Side-chain changes in a minibinder against a Streptomyces Knr4/Smi1-like domain-containing protein

Target, a Knr4/Smi1-like domain-containing protein from Streptomyces (possibly a single domain of it): MTALERLRHLVQPSSRGTLIDWDDIAAAYGTRFPSDYRDFLSVYGSGEIDGILAVFAPSTDPHFPSRHTSRLPADVLDLPEVDEWNDPLHAELYGPADIMVWGETVEADVLGWITSSDEPGTWPVAVYAHGGEWTVYDCTMTEFLLQLLTGEFDGNPTGLTLLFGKGSAEFTTG

Starting minibinder: MKIVAYESDYFKAEFDNGEILEIIVEDGITIVLINGEIVKVLENLTLFEIKKTFYRWIGYVERR

Predicted complex (target, then binder):
Amino acid sequence: MTALERLRHLVQPSSRGTLIDWDDIAAAYGTRFPSDYRDFLSVYGSGEIDGILAVFAPSTDPHFPSRHTSRLPADVLDLPEVDEWNDPLHAELYGPADIMVWGETVEADVLGWITSSDEPGTWPVAVYAHGGEWTVYDCTMTEFLLQLLTGEFDGNPTGLTLLFGKGSAEFTTG
Amino acid sequence: MKIVAYESDYFKAEFDNGEILEIIVEDGITIVLINGEIVKVLENLTLFEIKKTFYRWIGYVERR
């Protein structure tokens, strides 16, 4: 059973998924996206888990609302600790330019992938916590979301006690 | 730092150095104040975005 299939048992999709032309998106972004992310959007669309964690969709529309999958925005890049990594081995390997943001939380955590490989399915998740450092999680986005809700991480990756280990949640599109 | 108000239309944090951060939301306008002075005005934020703004500004005040 895939992480997405398990996630669907915990988080019911709305009546609306998102149809995306992934060839147009790949051309605009200069990269393809992980298959689990594409599948997630076809089931759920972009939106919020319990109004706490937002998952973005990509966009090529210059008039699109500000909340979309992107490289780090300027206000995050201007943070003094944006190049701080919890694990010094990751600090040697990665930098802010490697991040593709797919989500965020109400506590201003930034959720993304490290896009340092030509195979998007291998991209790990990176979380910039409000405490000011990046932590790398060697899993896909859907595995990250599932483990967050089931509490299967060794510790809470975001500090969001209302979501970590909750076991179920509501998804709202937006 | 200590969050002393966390409502849909009003947020307040008090910092160890005596500084105060407030966010006031009225009629689609989000007003950010540090020590009673307006430092930012934003329009048409969702509740999610207002909460995120509050935490982002907490970080700014703590680091300056």
């Amino acid at each position: 059973m895939t992480a997405l299939e398990r996630l669907r048992h915990l988080v019911q999709p709305s009546s609306r998924g998102t149809l995306i032309d992934w060839d147009d998106i790949a051309a605009a972004y200069g990269t393809r996206f992980p298959s689990d992310y594409r599948d997630f959007l076809s089931v759920y669309g972009s939106g919020e888990i319990d109004g706490i964690l937002a998952v973005f969709a990509p966009s090529t529309d210059p008039h699109f609302p500000s909340r979309h999958t992107s490289r780090l925005p300027a206000d995050v890049l201007d943070l003094p600790e944006v190049d701080e990594w919890n694990d010094p081995l990751h600090a040697e390997l990665y930098g802010p330019a490697d991040i593709m943001v797919w989500g965020e939380t109400v506590e201003a955590d930034v959720l993304g992938w490290i896009t340092s490989s030509d195979e998007p399915g291998t991209w790990p998740v990176a979380v910039y916590a409000h405490g000011g450092e990046w932590t790398v999680y060697d899993c896909t986005m859907t595995e990250f979301l599932l483990q967050l809700l089931t509490g299967e991480f060794d510790g809470n990756p975001t500090g969001l006690t209302l979501l970590f280990g909750k076991g179920s949640a509501e998804f709202t599109t937006g | 730092m200590k969050i002393v108000a966390y409502e849909s239309d009003y947020f307040k944090a008090e910092f160890d150095n005596g500084e105060i951060l407030e966010i006031i939301v009225e009629d689609g306008i989000t007003i950010v104040l540090i020590n009673g002075e307006i430092v930012k005005v934003l329009e048409n934020l969702t509740l999610f975005e207002i909460k995120k703004t509050f935490y982002r500004w907490i970080g700014y005040v703590e680091r300056r």

All structures here were predicted, and every verdict on binding was computed from them rather than measured.

Round 1. The first change, p.Arg63Met, was near the end of the binder's helix, where the arginine lay against target Pro80 and formed a salt bridge with target Glu81. The calculation strongly disfavored it, and the starting design remained the baseline. No reliable complex emerged, which suggested that this design could not spare the charge pair.

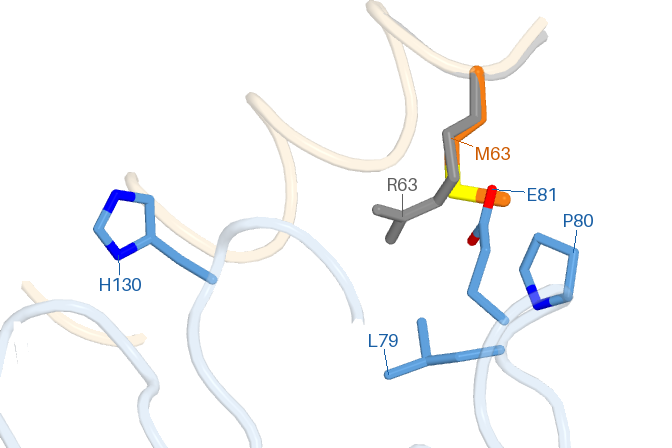
The p.Arg63Met variant overlaid on the baseline pose, with the old side chain in gray, the new one in orange and target Leu79, Pro80, Glu81 and His130 in blue. Dashes in these pictures mark polar contacts in a single prediction; the text follows the consensus of the predictions, so the two can differ.

Round 2. The change p.Tyr55Lys replaced a helix residue that rested against target Glu107. The modelled interaction got much weaker, so tyrosine stayed. The variant could not be placed with confidence. A lysine beside a glutamate looks attractive on paper, but packing by a flat ring may have mattered more than charge.

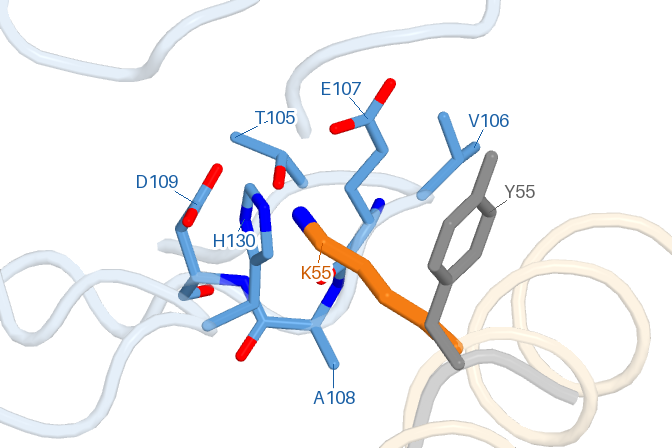
The p.Tyr55Lys variant on the baseline pose, near target Val106, Glu107, Ala108 and Asp109.

Round 3. With p.Lys51Glu, the charge was reversed at a helix position that touched target Val106. This was predicted to be very harmful and was dropped. There was no trustworthy pose to inspect, but glutamate offers a shorter nonpolar stretch than lysine and may have been repelled by this acidic part of the target.

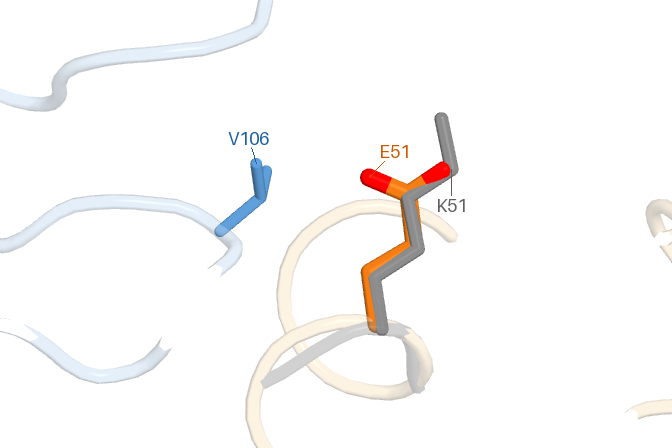
The p.Lys51Glu variant on the baseline pose, beside target Val106.

Round 4. Next, p.Phe48Pro altered a helix residue whose ring nestled among target Glu48, Gly51, Ile52, Leu53, Ala54, Glu104, Thr105 and Val106. It was heavily disfavored by the calculation, leaving the baseline as it was. No convincing binding mode was found. Proline cannot cover that largely strand-built surface as a phenyl ring does, and it may also have disturbed the helix.

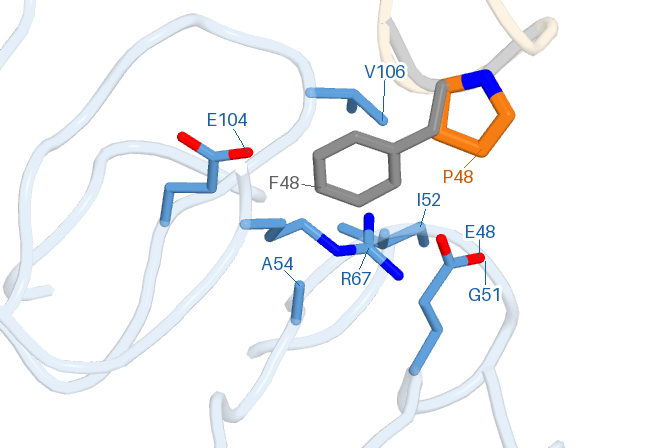
The p.Phe48Pro variant on the baseline pose, with target Gly51, Ile52, Ala54 and Val106.

Round 5. The double change p.Phe48Asn/p.Arg56Trp replaced the same ring along with a helix arginine that formed a salt bridge to target Asp75. The modelled interaction became far weaker, and neither change was kept. The binder's placement was uncertain. Lost nonpolar packing or the lost charge pair could each have been responsible, and this round could not separate them.

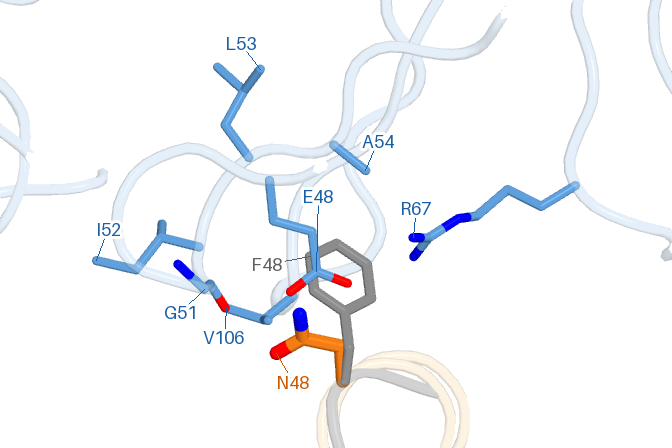
The p.Phe48Asn change on the baseline pose, among target Gly51, Ile52, Leu53, Ala54 and Val106.

Round 6. In p.Lys52Arg, one basic helix residue replaced another. The lysine had contacted target Glu104 and Ala108, with a salt bridge to Glu104 and a main-chain hydrogen bond to the backbone of target Val106. The change was predicted to be helpful and became part of the baseline. Arg52 preserved those interactions and also packed against Val106, while binder Arg63 gained a hydrogen bond to the backbone of target Gly131. The longer side chain, with its flat guanidinium group, probably filled the site better while still pairing with the acid.

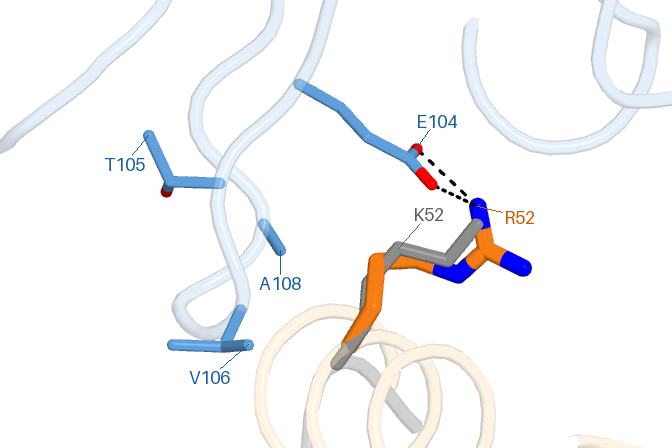
The p.Lys52Arg change with target Glu104, Thr105, Val106 and Ala108.

Round 7. The change p.Lys51His returned to the binder lysine that leaned on target Val106. The calculation disfavored it by a wide margin, and lysine was retained. No dependable pose resulted. Like glutamate, histidine is shorter than lysine and lacks its steady positive charge, so either reach or charge could have been missing.

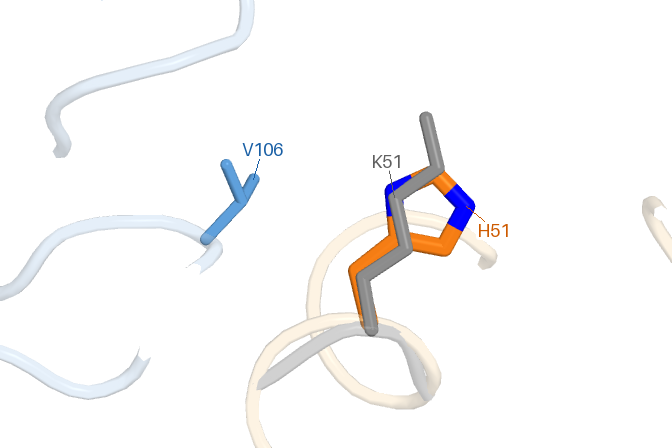
The p.Lys51His variant on the baseline pose, next to target Val106.

Round 8. Then p.Arg52Ala trimmed the side chain that paired with target Glu104 and lay along target Val106 and Ala108. It was predicted to be very harmful and was discarded. The complex was no longer well defined. Alanine can still make a backbone hydrogen bond, so the loss pointed to the side chain's charge and packing.

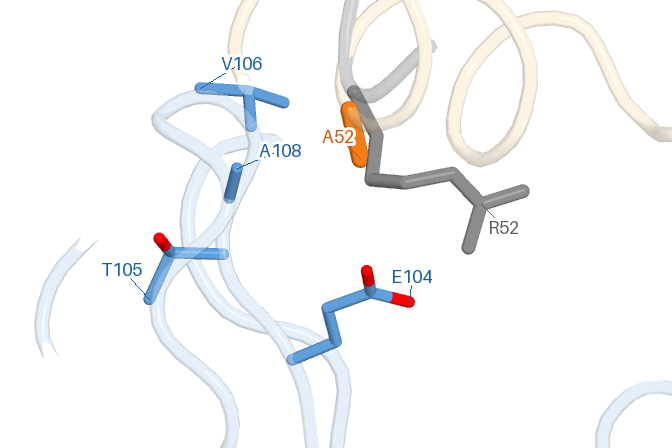
The p.Arg52Ala change with target Glu104, Thr105, Val106 and Ala108.

Round 9. With p.Phe48Tyr, a hydroxyl was added to the binder ring seated against target Ile52, Ala54 and their neighbors. The modelled interaction weakened sharply, and phenylalanine stayed. Although no reliable pose showed why, the site may have lacked room or a hydrogen-bond partner for the hydroxyl.

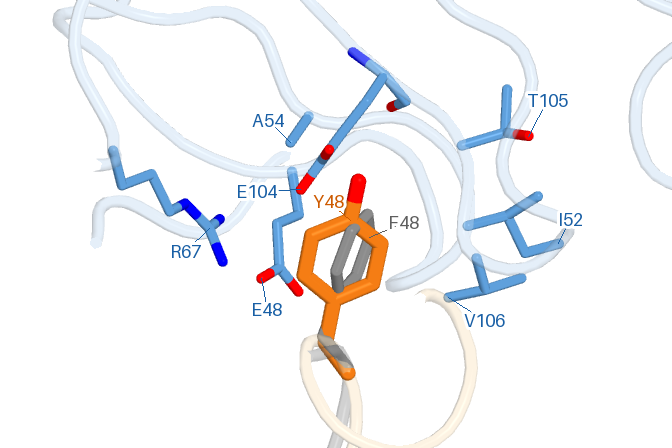
The p.Phe48Tyr variant on the baseline pose, near target Glu48, Ile52, Ala54, Arg67 and Glu104.

Round 10. The change p.Phe48Ile offered that same target patch an aliphatic side chain. It was strongly disfavored by the calculation and set aside. The binder found no clear placement, suggesting that hydrophobicity alone was insufficient. Isoleucine is shorter, branches near the backbone and has no flat face.

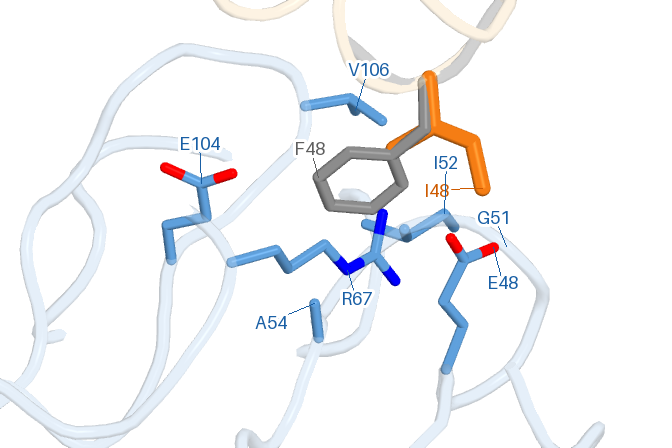
The p.Phe48Ile variant on the baseline pose, with target Gly51, Ile52, Ala54 and Val106.

Round 11. In p.Arg52Asn, a short neutral amide replaced the arginine that engaged target Glu104, Val106 and Ala108. The modelled interaction got weaker, so the baseline kept arginine. The binder adopted a different pose, in which Asn52 hydrogen-bonded to target Glu104 and touched target Val110. These contacts apparently did not make up for the salt bridge and backbone hydrogen bond.

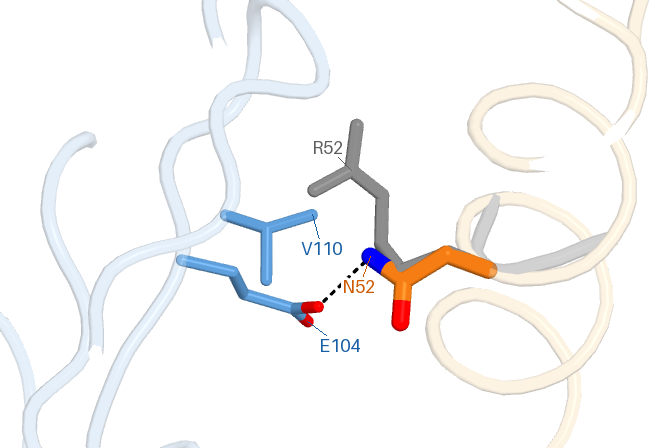
The p.Arg52Asn change near target Glu104 and Val110, with the baseline binder overlaid on the new pose.

Round 12. Next came p.Phe48Thr, at the ring that spanned target Gly51 to Ala54 and Glu104 to Val106. It was predicted to be highly harmful and was not carried forward. No credible complex formed, plausibly because threonine was too small and polar to bridge those segments.

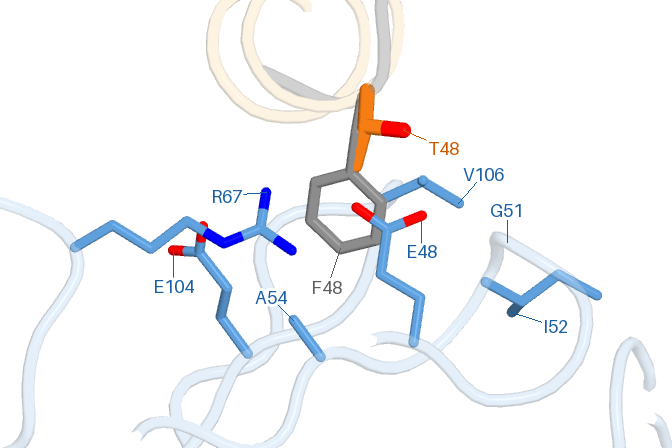
The p.Phe48Thr variant on the baseline pose, with target Ile52, Ala54, Glu104 and Val106.

Round 13. The change p.Phe48Gly took the binder side chain off that target surface altogether. The modelled interaction was far weaker, and the baseline stood. The prediction gave no secure pose. Glycine presumably left the site empty and may have loosened the helix too.

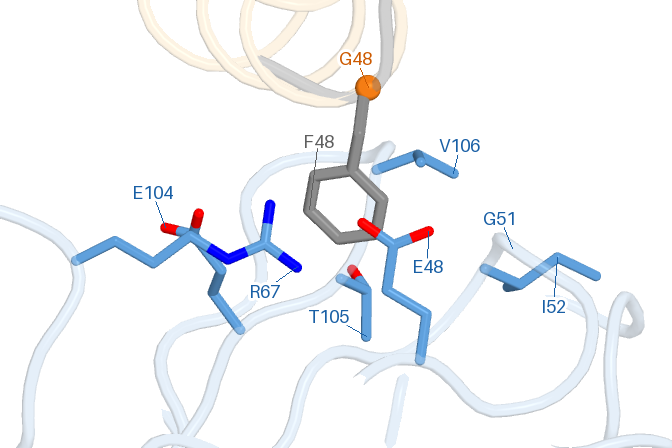
The p.Phe48Gly variant on the baseline pose, with target Gly51, Ile52, Thr105 and Val106.

Round 14. The pair p.Leu42Asp/p.Tyr55His changed a strand leucine with no consistent target contact and the helix tyrosine that rested on target Glu107. The calculation favored the combination, and both changes entered the baseline. Asp42 made no lasting contact either, while His55 still lay against Glu107, consistent with a ring suiting that spot. These contacts did not explain the gain, and neither change could be credited alone.

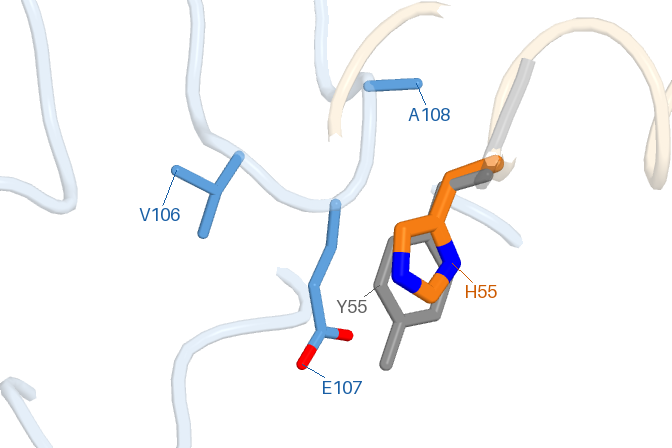
The p.Tyr55His change with target Val106, Glu107 and Ala108.

Round 15. In p.Phe48Met/p.Arg63Lys, both the ring on the target's Ile52 patch and the arginine near the helix end were replaced. By then that arginine touched target Pro80, paired with target Glu81 and hydrogen-bonded to the backbone of target His130. The pair was predicted to be very harmful and was rejected. No reliable pose remained. Given the earlier rounds, losing the phenyl ring was a likely cause, although the lysine's share was unknown.

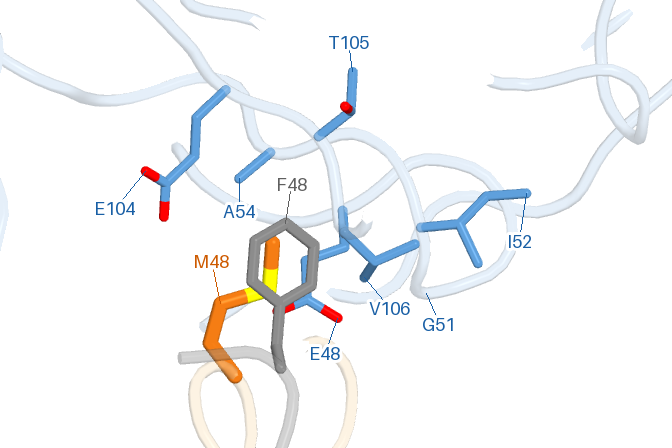
The p.Phe48Met change among target Gly51, Ile52, Ala54, Glu104 and Val106.

Round 16. The change p.Arg64Trp altered the binder's terminal loop residue, which only grazed target Pro80. It was predicted to be harmless but brought no clear benefit, so it was not adopted. Trp64 had no persistent contact. Binder Tyr60 gained a hydrogen bond to the backbone of target Asp75 and contact with target Asp78, while binder Arg56 lost packing against target Asp75 and Val76. Those shifts may have roughly cancelled.

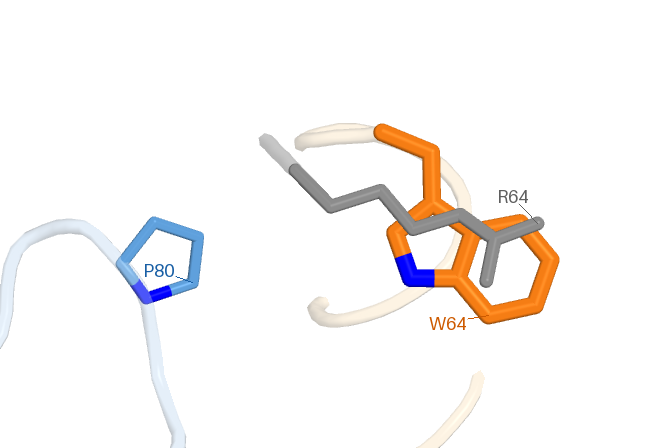
The p.Arg64Trp change beside target Pro80.

Round 17. Now p.Arg63Met was applied to the updated baseline, replacing the arginine that engaged target Pro80, Glu81 and the His130 backbone. The modelled interaction got stronger, and the change was kept. Met63 packed against target Leu79, Pro80, Glu81 and Tyr128, while binder Arg56 lost contact with target Val76. A flexible nonpolar side chain plausibly suited this leucine, proline and tyrosine surface. The same change had been strongly disfavored in round 1, so the intervening changes may have secured the pose enough to let packing replace the salt bridge.

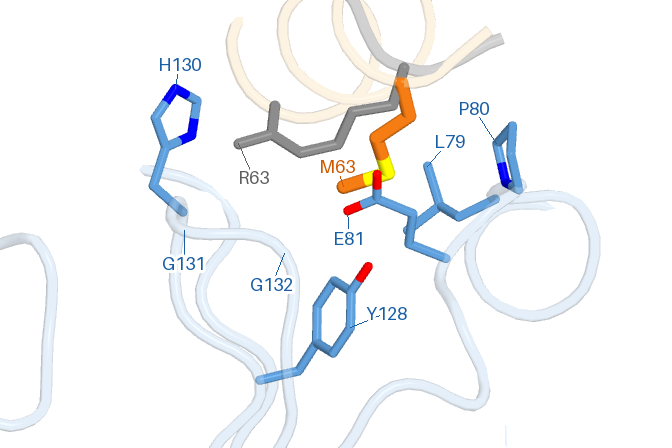
The p.Arg63Met change with target Leu79, Pro80, Glu81, Tyr128 and His130.

Round 18. With p.Arg52Lys, the starting residue returned where arginine contacted target Glu104, Val106 and Ala108. The calculation strongly disfavored the reversion, and arginine stayed. In an altered pose, Lys52 still paired with Glu104 and touched Val106, but the Ala108 contact and backbone hydrogen bond were gone. This suggested that arginine's shape mattered as well as its charge.

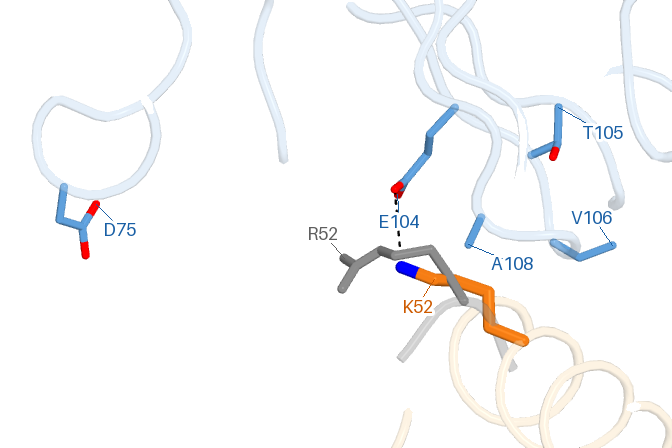
The p.Arg52Lys change with target Asp75, Glu104, Val106 and Ala108.

Round 19. The change p.Arg56Thr shortened a helix residue that formed a salt bridge with target Asp75, lay against target Leu79 and Ala108, and hydrogen-bonded to the Ala108 backbone. The modelled interaction became much weaker, so the baseline was unchanged. The variant had no dependable pose. Threonine lacks the charge and probably the reach for those interactions, and is also less suited to a helix.

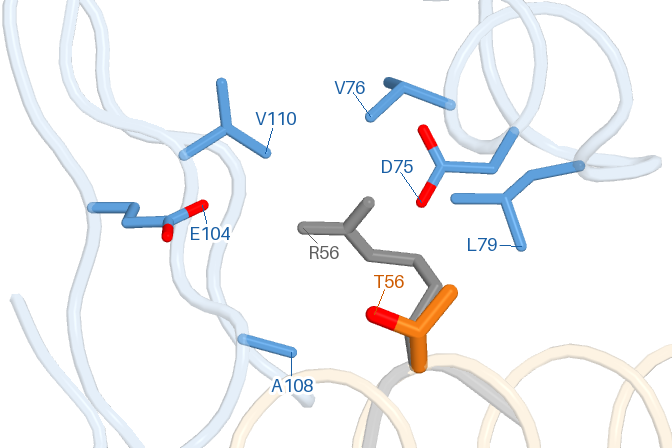
The p.Arg56Thr variant on the baseline pose, near target Asp75, Val76, Leu79 and Ala108.

The best design overall came from round 17 and carried p.Leu42Asp/p.Lys52Arg/p.Tyr55His/p.Arg63Met. The calculation favored it far above the starting design, and its interface was predicted with confidence.

Final minibinder: MKIVAYESDYFKAEFDNGEILEIIVEDGITIVLINGEIVKVDENLTLFEIKRTFHRWIGYVEMR

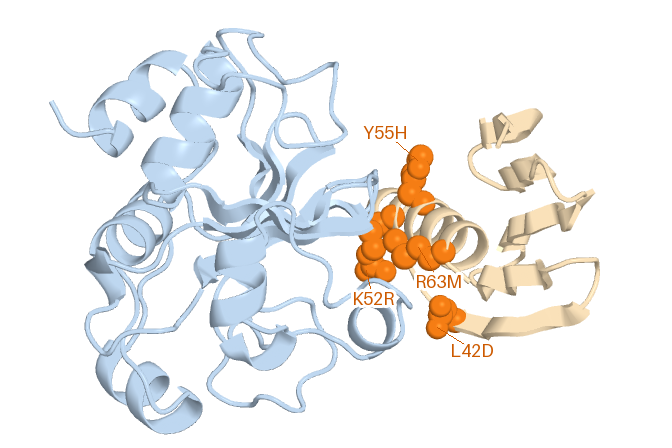
The whole final complex, with the target in pale blue, the binder in pale orange and the side chains that differ from the start as orange spheres.

For this target, the predictions favored a binder helix with nonpolar contacts at both ends and basic residues between them. Binder position 48 called for phenylalanine against target Gly51 to Ala54 and Glu104 to Val106, since every variant without it was strongly disfavored, even the one with tyrosine. Further along, the models preferred binder Lys51 against target Val106, binder Arg52 paired with target Glu104, and binder Arg56 paired with target Asp75. A ring, either histidine or tyrosine, suited binder position 55 against target Glu107. Methionine at binder position 63 was favored on target Leu79, Pro80 and Tyr128, but only once the other retained changes were present.

Binder Glu49 also touched target Arg67, binder Ile58 touched target His130, and binder Tyr60 touched target Leu79 and Pro80, but these positions were never varied, so their preferences remained unknown. The predictions argued against replacing binder Phe48, shortening or neutralizing the basic residues at 51, 52 and 56, and putting lysine at 52 or 55.